# Reading a minibinder interface on a RimJ/RimL acetyltransferase

The target is a protein N-acetyltransferase of the RimJ/RimL family, from Roseobacteraceae. The binder is a helical miniprotein of 68 residues. Every structure and outcome here comes from computation, with no affinity ever measured.

Target sequence: MTVASVITTPRLRLRRPEPSDLPAYTAYYMGPRSHFVRGPYTKAQCFEKFATVLGHWQIRRFGRYTITLEDRPIGHVGPLMIEGDKAPELTWTLWDGAEEGNGYATEAAAAVRDHLLGEAGWTLLEILVQPDNAASLAVARKLGAVLTDQDAPDWYPGCLTFHLTTEPMQ

Starting binder: MSQKKRKKIALSSFEILLRDMREGKLSEDDAKAYFEIIMDLLGPQNKKLQEELLKIFEKEIEIERAKQ

Computed backbone of the complex, before any changes:
């Protein structure tokens, strides 16, 4: 089952990542807003992390899309599957802090959720969020994610794990 | 995850919810969504505590609305 190369929403265009996204990506990951993902990082670490964003698409044939607002890259959203034998994680990040508070993360994540659980035929997505990340928890709730009893994985201690499935939210 | 862990996380998350509301970091919709997760963490076995936090949350909503 293939995933779309581009997904459009009322305000956003979600496209495959490009080398030209690196400056915006780096500004976020070197900055203080990346603390929920164990940042900030060095410039070299940001390059390595961004290479993984690109390589994930090549290896898995899916990955995180770059969120664009009027052609400007403002973040990324999409499935992440590093180990390959675990459910893919739906994850989202707005790189541009000025764009927070406009519902863009929810809009983008909902479009990817719908595509993956619909046309792509996926049956399960996980969402892992630290309990002190109120903004991301609000997004998870708005996406209809269901809190599970799963313990946090060793690599992300303290997180809450949610599931999105093909079953509608009640 | 144990009931003790769920309760501990819920209470610490509620403190963060109130802080972020007071600092203007959350819309009312986002605050309500986050509060619902806190209620799910507590579960119906902690109904008395759920009711106590709801009263505090509703009062905070009214306070923040009055700042408009």
């Amino acid at each position: 089952m293939t995933v779309a190369s581009v997904i459009t929403t009322p305000r956003l265009r979600l496209r495959r990542p490009e080398p030209s996204d690196l400056p915006a990506y780096t500004a976020y990951y070197m900055g203080p807003r990346s603390h929920f993902v164990r940042g900030p990082y060095t410039k070299a670490q940001c390059f390595e992390k961004f290479a993984t964003v690109l390589g994930h698409w090549q290896i898995r044939r899916f990955g995180r899309y770059t969120i664009t607002l009027e052609d400007r890259p403002i973040g990324h959203v999409g499935p992440l599957m590093i180990e390959g034998d675990k459910a893919p994680e739906l994850t989202w990040t707005l790189w541009d802090g000025a764009e927070e508070g406009n519902g863009y993360a929810t809009e983008a994540a909902a479009a990817v959720r719908d595509h993956l659980l619909g046309e792509a035929g996926w049956t399960l997505l996980e969402i892992l969020v630290q309990p002190d990340n109120a903004a991301s928890l609000a997004v998870a709730r708005k996406l209809g994610a269901v809190l599970t009893d799963q313990d946090a994985p060793d690599w992300y201690p303290g997180c809450l794990t949610f599931h999105l499935t093909t079953e509608p939210m009640q | 995850m144990s009931q003790k862990k769920r309760k501990k996380i819920a209470l610490s998350s509620f403190e963060i919810l109130l802080r972020d509301m007071r600092e203007g970091k959350l819309s009312e919709d986002d605050a309500k969504a986050y509060f619902e997760i806190i209620m799910d963490l507590l579960g119906p076995q902690n109904k008395k505590l759920q009711e106590e936090l709801l009263k505090i949350f509703e009062k905070e909503i009214e306070i923040e609305r009055a700042k408009q």

The site includes a target helix carrying A134, L137, A138, R141 and K142. Beside it lie strand residues L160 and F162, and loops bearing P131, D132, L147, D149 and D151. The binder's first helix faces the loops and L160, while its second runs along the target helix.

Each candidate swaps binder residues in the parent, the best design so far, and is compared with it.

## R6→Q + D30→E + E36→L

Problem: Are these swaps likely to make the binder stickier?

Solution: No, likely far less sticky. The candidate has no reliable modelled pose. In the parent, binder R6, D30 and E36 form salt bridges with target D149, K142 and R141, respectively. Glutamine and leucine remove charges, while glutamate lengthens one's reach. Lost charge pairing is a plausible cause, though no swap is isolated.

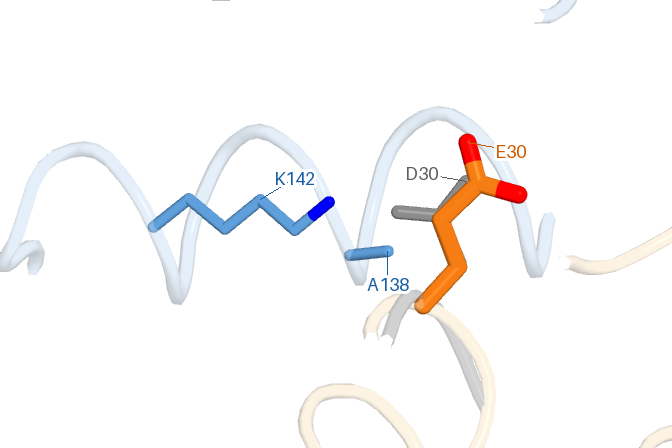
D30→E, overlaid on the parent's pose near target A138 and K142, with the old side chain gray, the new one orange and target residues blue. In every panel, a dashed line is a polar contact in that particular model; a bond that most other predictions lack is treated as absent in the text.

## R6→E + E36→V

Problem: How does this candidate compare with the parent in affinity?

Solution: It is predicted to fall far short, with no dependable pose. Glutamate at binder position 6 would face the like charge of target D149, and valine cannot pair with target R141. Either could be costly.

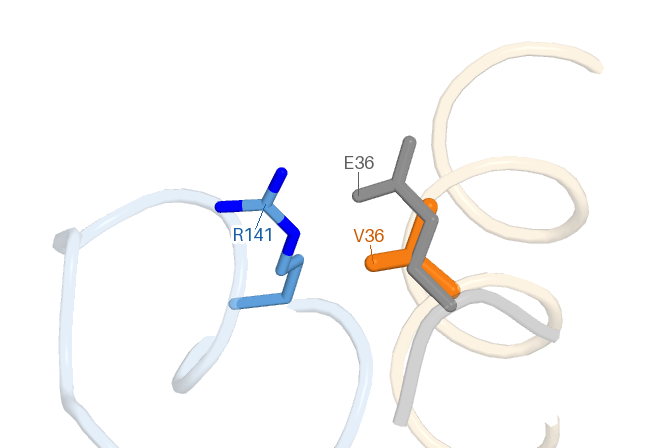
E36→V beside target R141.

## R19→K + A33→D + I37→V

Problem: Would these swaps be an upgrade for binding?

Solution: No, the prediction is more of a wash. Binder position 19 has no lasting target contact either way. On helix 2, D33 stays against target A138 and R141 and adds a salt bridge to K142, while V37 keeps isoleucine's contacts with L137, R141 and F162. An extra charge pair does not guarantee progress.

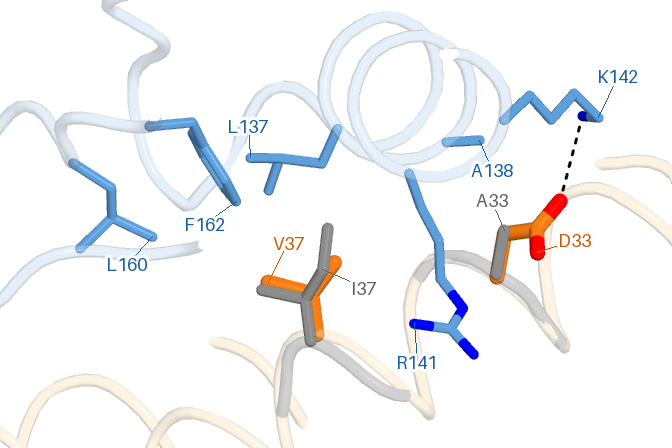
I37→V and A33→D among target L137, A138, R141, K142 and F162.

## R6→Q + D29→G + A33→I

Problem: For binding, is this a gain, a loss or neutral?

Solution: A large predicted loss, and the pose is uncertain. Glutamine cannot reproduce binder R6's salt bridge with target D149. Glycine replaces a residue that only grazes target K142, but may destabilize helix 2. Isoleucine may also crowd target A138 and R141, where alanine fits.

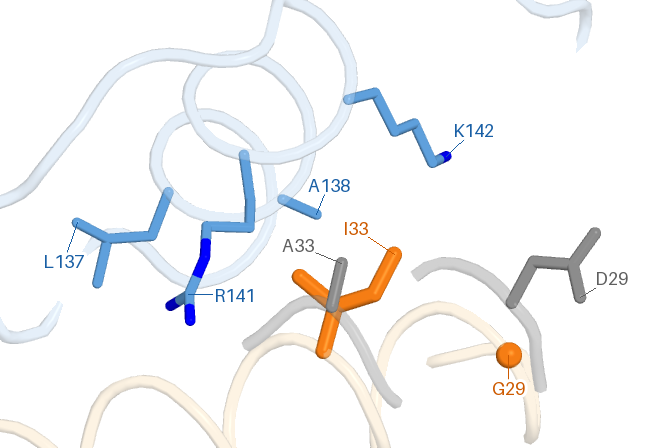
A33→I and D29→G near target A138, R141 and K142.

## L26→F + A33→S + E36→L

Problem: Should these swaps go into affinity maturation?

Solution: No; they are predicted to undermine binding badly. F26, in a binder loop, still meets target A134, and S33 still meets A138 and R141. L36 stays against R141 but loses the salt bridge, and binder S13 loses its hydrogen bond to the target P131 backbone. The missing polar contacts may be the trouble.

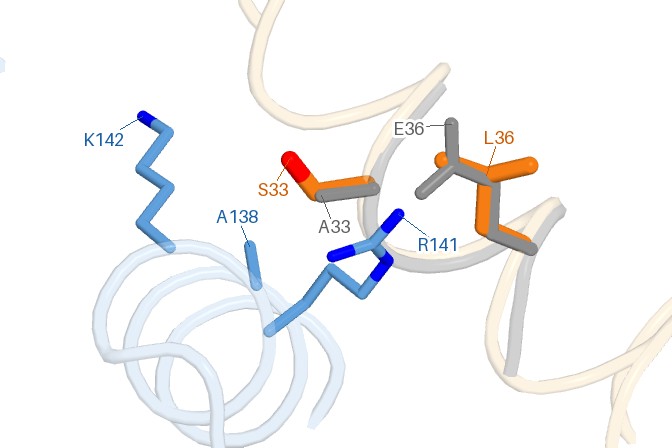
A33→S and E36→L near target A138, R141 and K142.

## I9→L + S13→R + D40→Q

Problem: What do these swaps do to the interaction?

Solution: They are predicted to loosen it greatly. On binder helix 1, L9 keeps target P131 but loses L160. R13 lies against P131 and D132 without serine's backbone hydrogen bond, and Q40 merely brushes R141 and L147. Binder I16 and I37 also lose target D132 and L137, respectively, suggesting a shifted fit.

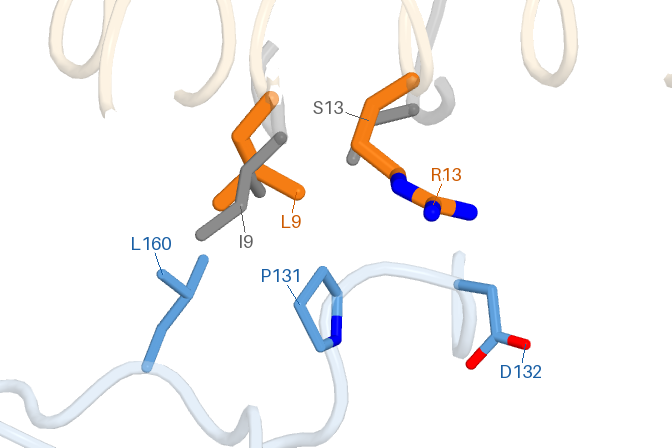
I9→L and S13→R near target P131, D132 and L160.

## E64→Q

Problem: Is this swap likely to make the binder stickier?

Solution: No, likely unchanged. Position 64 sits on binder helix 3, and neither side chain holds a contact with the target. Removing this charge appears to matter little, so the parent stays.

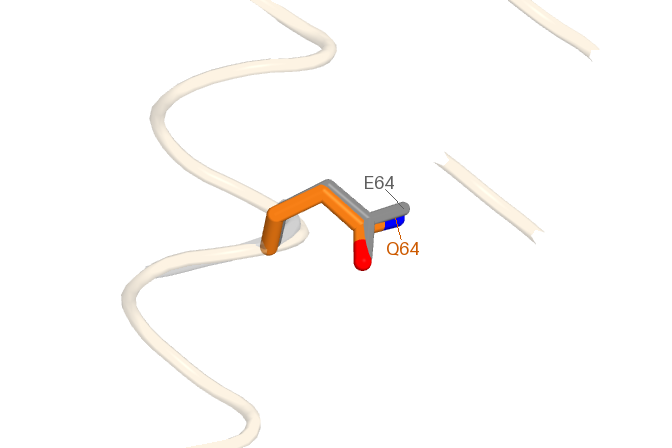
E64→Q, with no target residue close enough to draw.

## S13→R + A33→W + I37→A

Problem: How does this candidate's affinity compare with the parent's?

Solution: It is predicted to fall well short, and no trustworthy pose emerges. Arginine replaces the binder serine that bonds to target P131. Tryptophan may overfill the space by target A138 and R141, while alanine probably leaves a gap over L137 and F162.

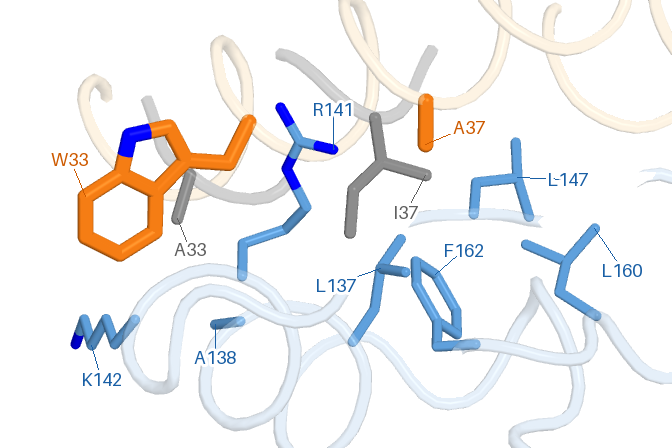
A33→W and I37→A among target L137, A138, R141 and F162.

## E36→Q + D40→Y

Problem: Suppose both swaps go in. Is that an upgrade for binding?

Solution: No, a steep predicted downgrade. Binder Q36 trades the salt bridge with target R141 for a hydrogen bond. Y40 rests on target L147, which aspartate only skimmed, and binder M1 loses its backbone bond to target D151. Every candidate that neutralizes E36 has fared poorly, suggesting its charge matters, though each has other swaps too.

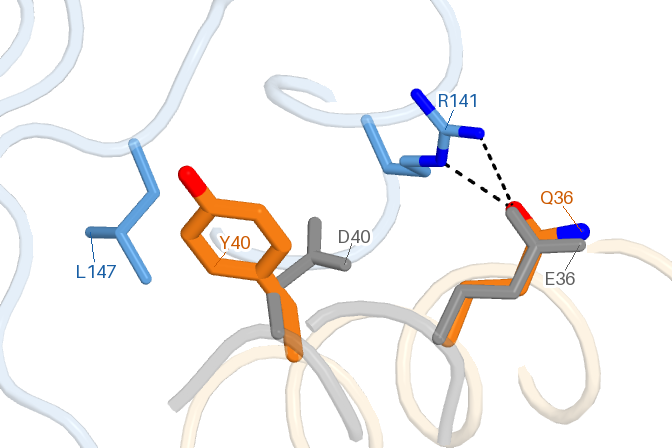
E36→Q and D40→Y beside target R141 and L147.

## I37→V + E64→Q

Problem: Is this pair a gain, a loss or neutral for binding?

Solution: A predicted gain, and both swaps enter the new parent. Binder V37 keeps target F162 but gives up isoleucine's contacts with L137 and R141. Q64 stays clear of the target. Since E64→Q alone is neutral, valine is the likelier contributor, although it brought no net gain alongside R19→K + A33→D. The contacts do not explain the improvement.

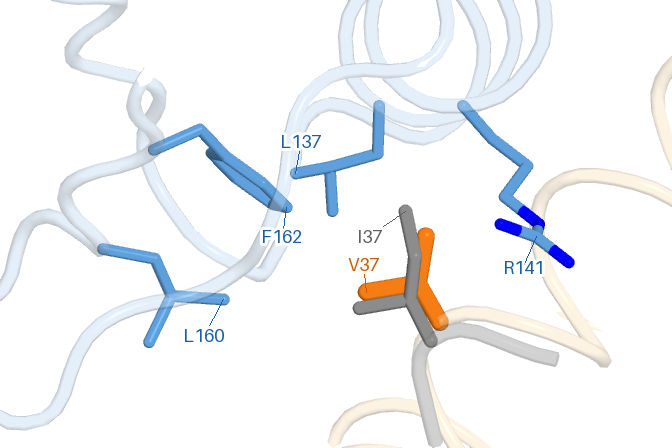
I37→V among target L137, R141, L160 and F162.

## L41→A

Problem: Does this swap belong in affinity maturation?

Solution: No; it is predicted to undermine binding severely. L41, on binder helix 2, nestles against target L147 and L160, whereas alanine only just reaches L147. This lone swap suggests that the target's hydrophobic patch needs a side chain large enough to cover it.

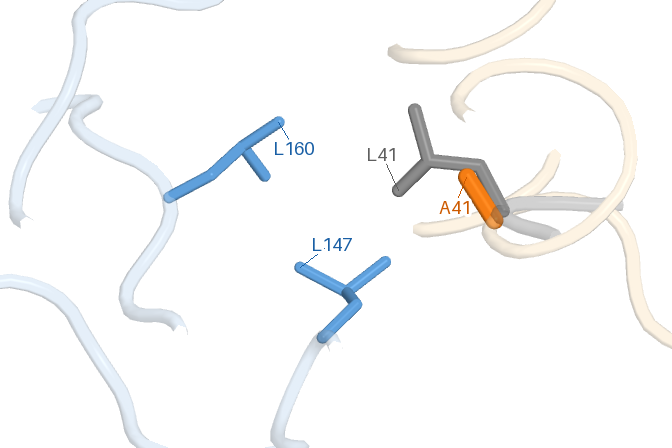
L41→A beside target L147 and L160.

## M1→E + D29→S

Problem: What does this pair do to the interaction?

Solution: Nothing notable; the modelled interaction holds, and the parent stays. The binder's first residue loses its backbone hydrogen bonds to target D149 and D151, along with its L160 contact. S29 gains a hydrogen bond to target K142. Either these effects cancel or neither matters much.

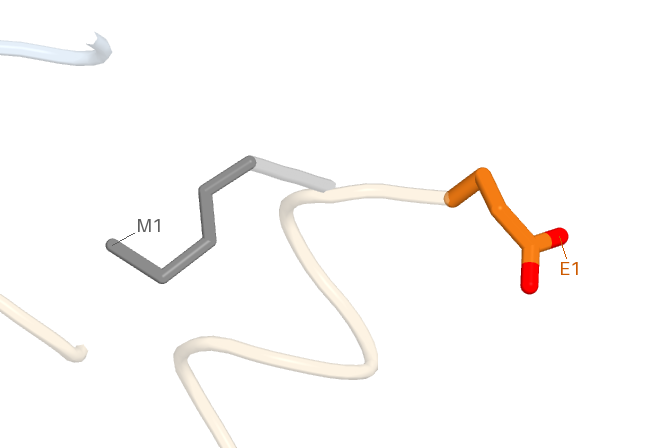
M1→E, with the old binder overlaid on the new pose and no target residue near enough to draw.

## D30→K + V37→L + L41→I

Problem: Are these swaps likely to make the binder stickier?

Solution: No, likely much less sticky, with no convincing pose. Lysine at binder position 30 would confront target K142, turning attraction into repulsion. The other swaps stay hydrophobic but change the shapes offered to target F162, L147 and L160. Charge, shape or both could be responsible.

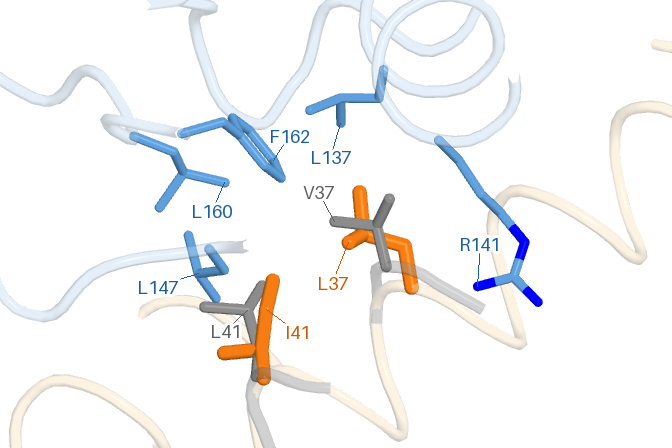
V37→L and L41→I near target L147, L160 and F162.

## D20→K + D29→E + I61→L

Problem: How does this candidate measure up to the parent in affinity?

Solution: It is predicted to outperform the parent, and all three swaps carry forward. Binder K20 and E29 settle against target A134 and K142, respectively, which the shorter aspartates only grazed. L61, on helix 3, stays off the target, and binder A33 loses a contact with K142. Longer reach at the rim may help, but the credit cannot be divided here.

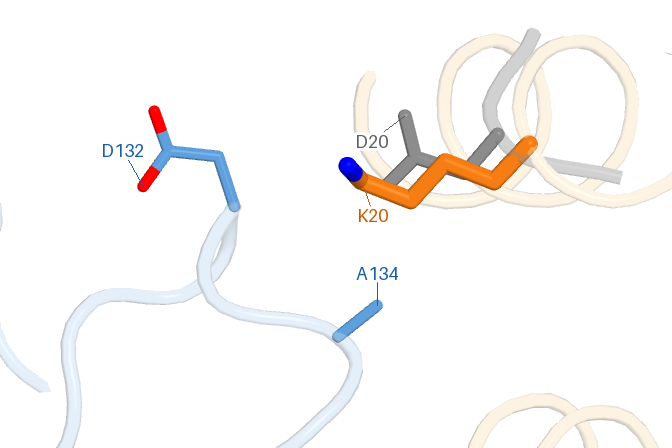
D20→K near target D132 and A134.

## M1→R + S13→L + L26→Y

Problem: Would this trio be an upgrade for binding?

Solution: No, a major predicted downgrade. Binder R1 touches target D149 but loses methionine's backbone bonds and L160 contact. L13 meets target P131 and L160 without serine's hydrogen bond. Y26 keeps target A134 and bonds to the D132 backbone.

Elsewhere, binder Y34 gains target P131 and binder D40 pairs with R141, while binder I9, K20 and E29 lose contacts. The interface seems rearranged, possibly because S13 no longer anchors it.

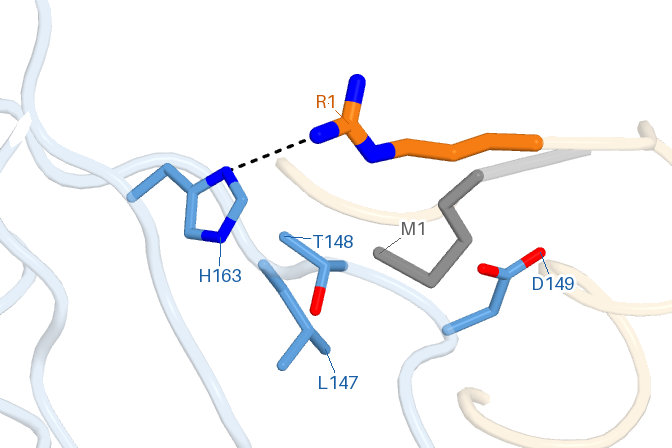
M1→R near target L147, T148 and D149, with the old binder overlaid on the new pose.

## R6→Q + E29→D + Y34→N

Problem: Do these swaps make for a gain, a loss or no change in binding?

Solution: A heavy predicted loss, without a credible pose. Binder position 6 again gives up the charge that pairs with target D149, and position 29 shortens beside K142. Asparagine is probably too small to replace binder Y34, which covers target A134 and L137 while bonding to the P131 backbone.

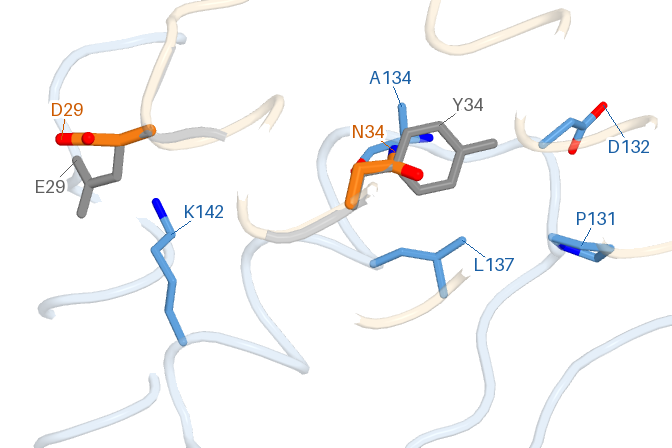
Y34→N and E29→D, overlaid on the parent's pose near target P131, A134, L137 and K142.

## E29→D

Problem: Should this swap go into affinity maturation?

Solution: Optional; predicted binding seems unaffected, and the parent keeps E29. Aspartate makes only glancing contact with target K142, while binder A33 regains its contact there. This points to D20→K or I61→L as the source of the earlier gain, and to R6→Q or Y34→N for the preceding loss.

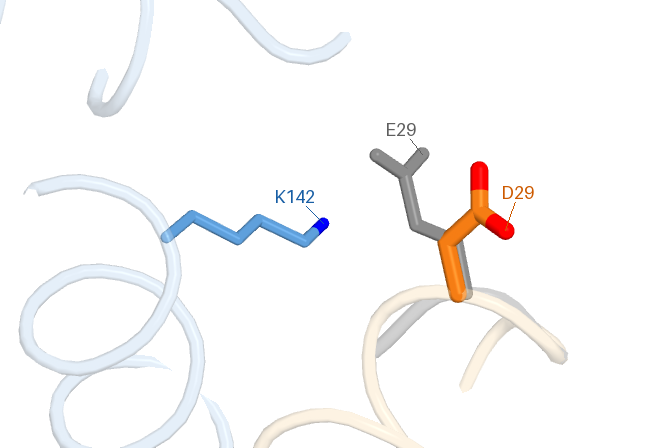
E29→D beside target K142.

## I16→V

Problem: What does this swap do to the interaction?

Solution: It is predicted to tighten it, and V16 joins the parent. Like isoleucine, valine on binder helix 1 rests against target D132, while binder K20 loses its contact with target A134. A smaller side chain might sit more comfortably by this polar loop, but the contacts show no clear reason.

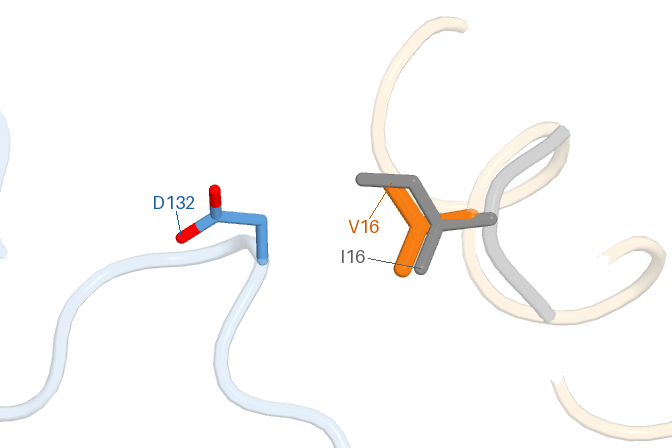
I16→V beside target D132.

## Y34→F

Problem: Is this swap likely to make the binder stickier?

Solution: No, likely less sticky, so the parent keeps tyrosine. The ring on binder helix 2 still covers target A134 and L137, but the hydrogen bond to the P131 backbone is gone. Only a hydroxyl separates these residues, so that bond probably contributes.

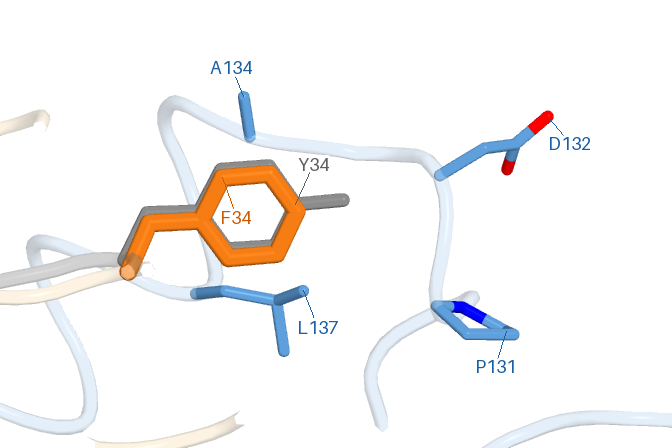
Y34→F among target P131, D132, A134 and L137.

## The resulting design

The best design carries I16→V + D20→K + D29→E + I37→V + I61→L + E64→Q. It is predicted to bind far better than the starting binder, with a confidently modelled interface.

Final binder: MSQKKRKKIALSSFEVLLRKMREGKLSEEDAKAYFEVIMDLLGPQNKKLQEELLKIFEKELEIQRAKQ

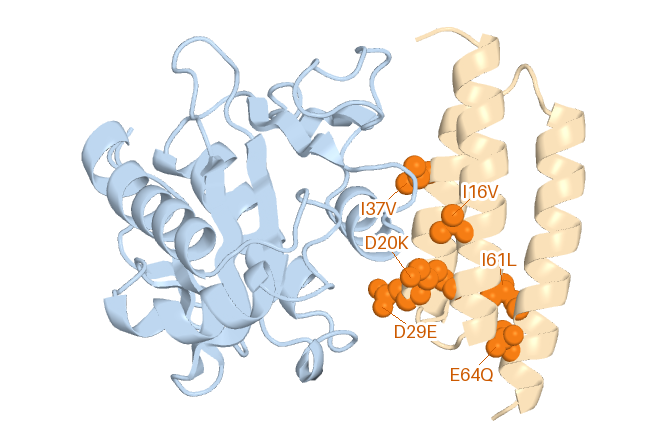
The whole final complex, with the target pale blue, the binder pale orange and side chains that differ from the start as orange spheres.

## What this target wants from a binder

The predictions favor a hydrophobic center with well-placed polar contacts. Single swaps support leucine at binder position 41 over target L147 and L160, tyrosine at 34 reaching the P131 backbone, and valine at 16 against D132. Valine also appears to suit position 37, by target F162 and R141.

Combined swaps suggest keeping binder R6, D30 and E36 opposite target D149, K142 and R141, plus a small hydrogen-bonding serine at 13. Binder I9 and L26 supply nonpolar contacts with target P131 and A134. Positions 29 and 64 look more forgiving.

The predictions argue against shrinking L41 to alanine or removing Y34's hydroxyl. Less directly, they warn against neutralizing or reversing the paired charges and adding hydrophobic bulk at 13 or 33, or arginine at 13. Here, a comfortable fit appears to count for more than extra contacts.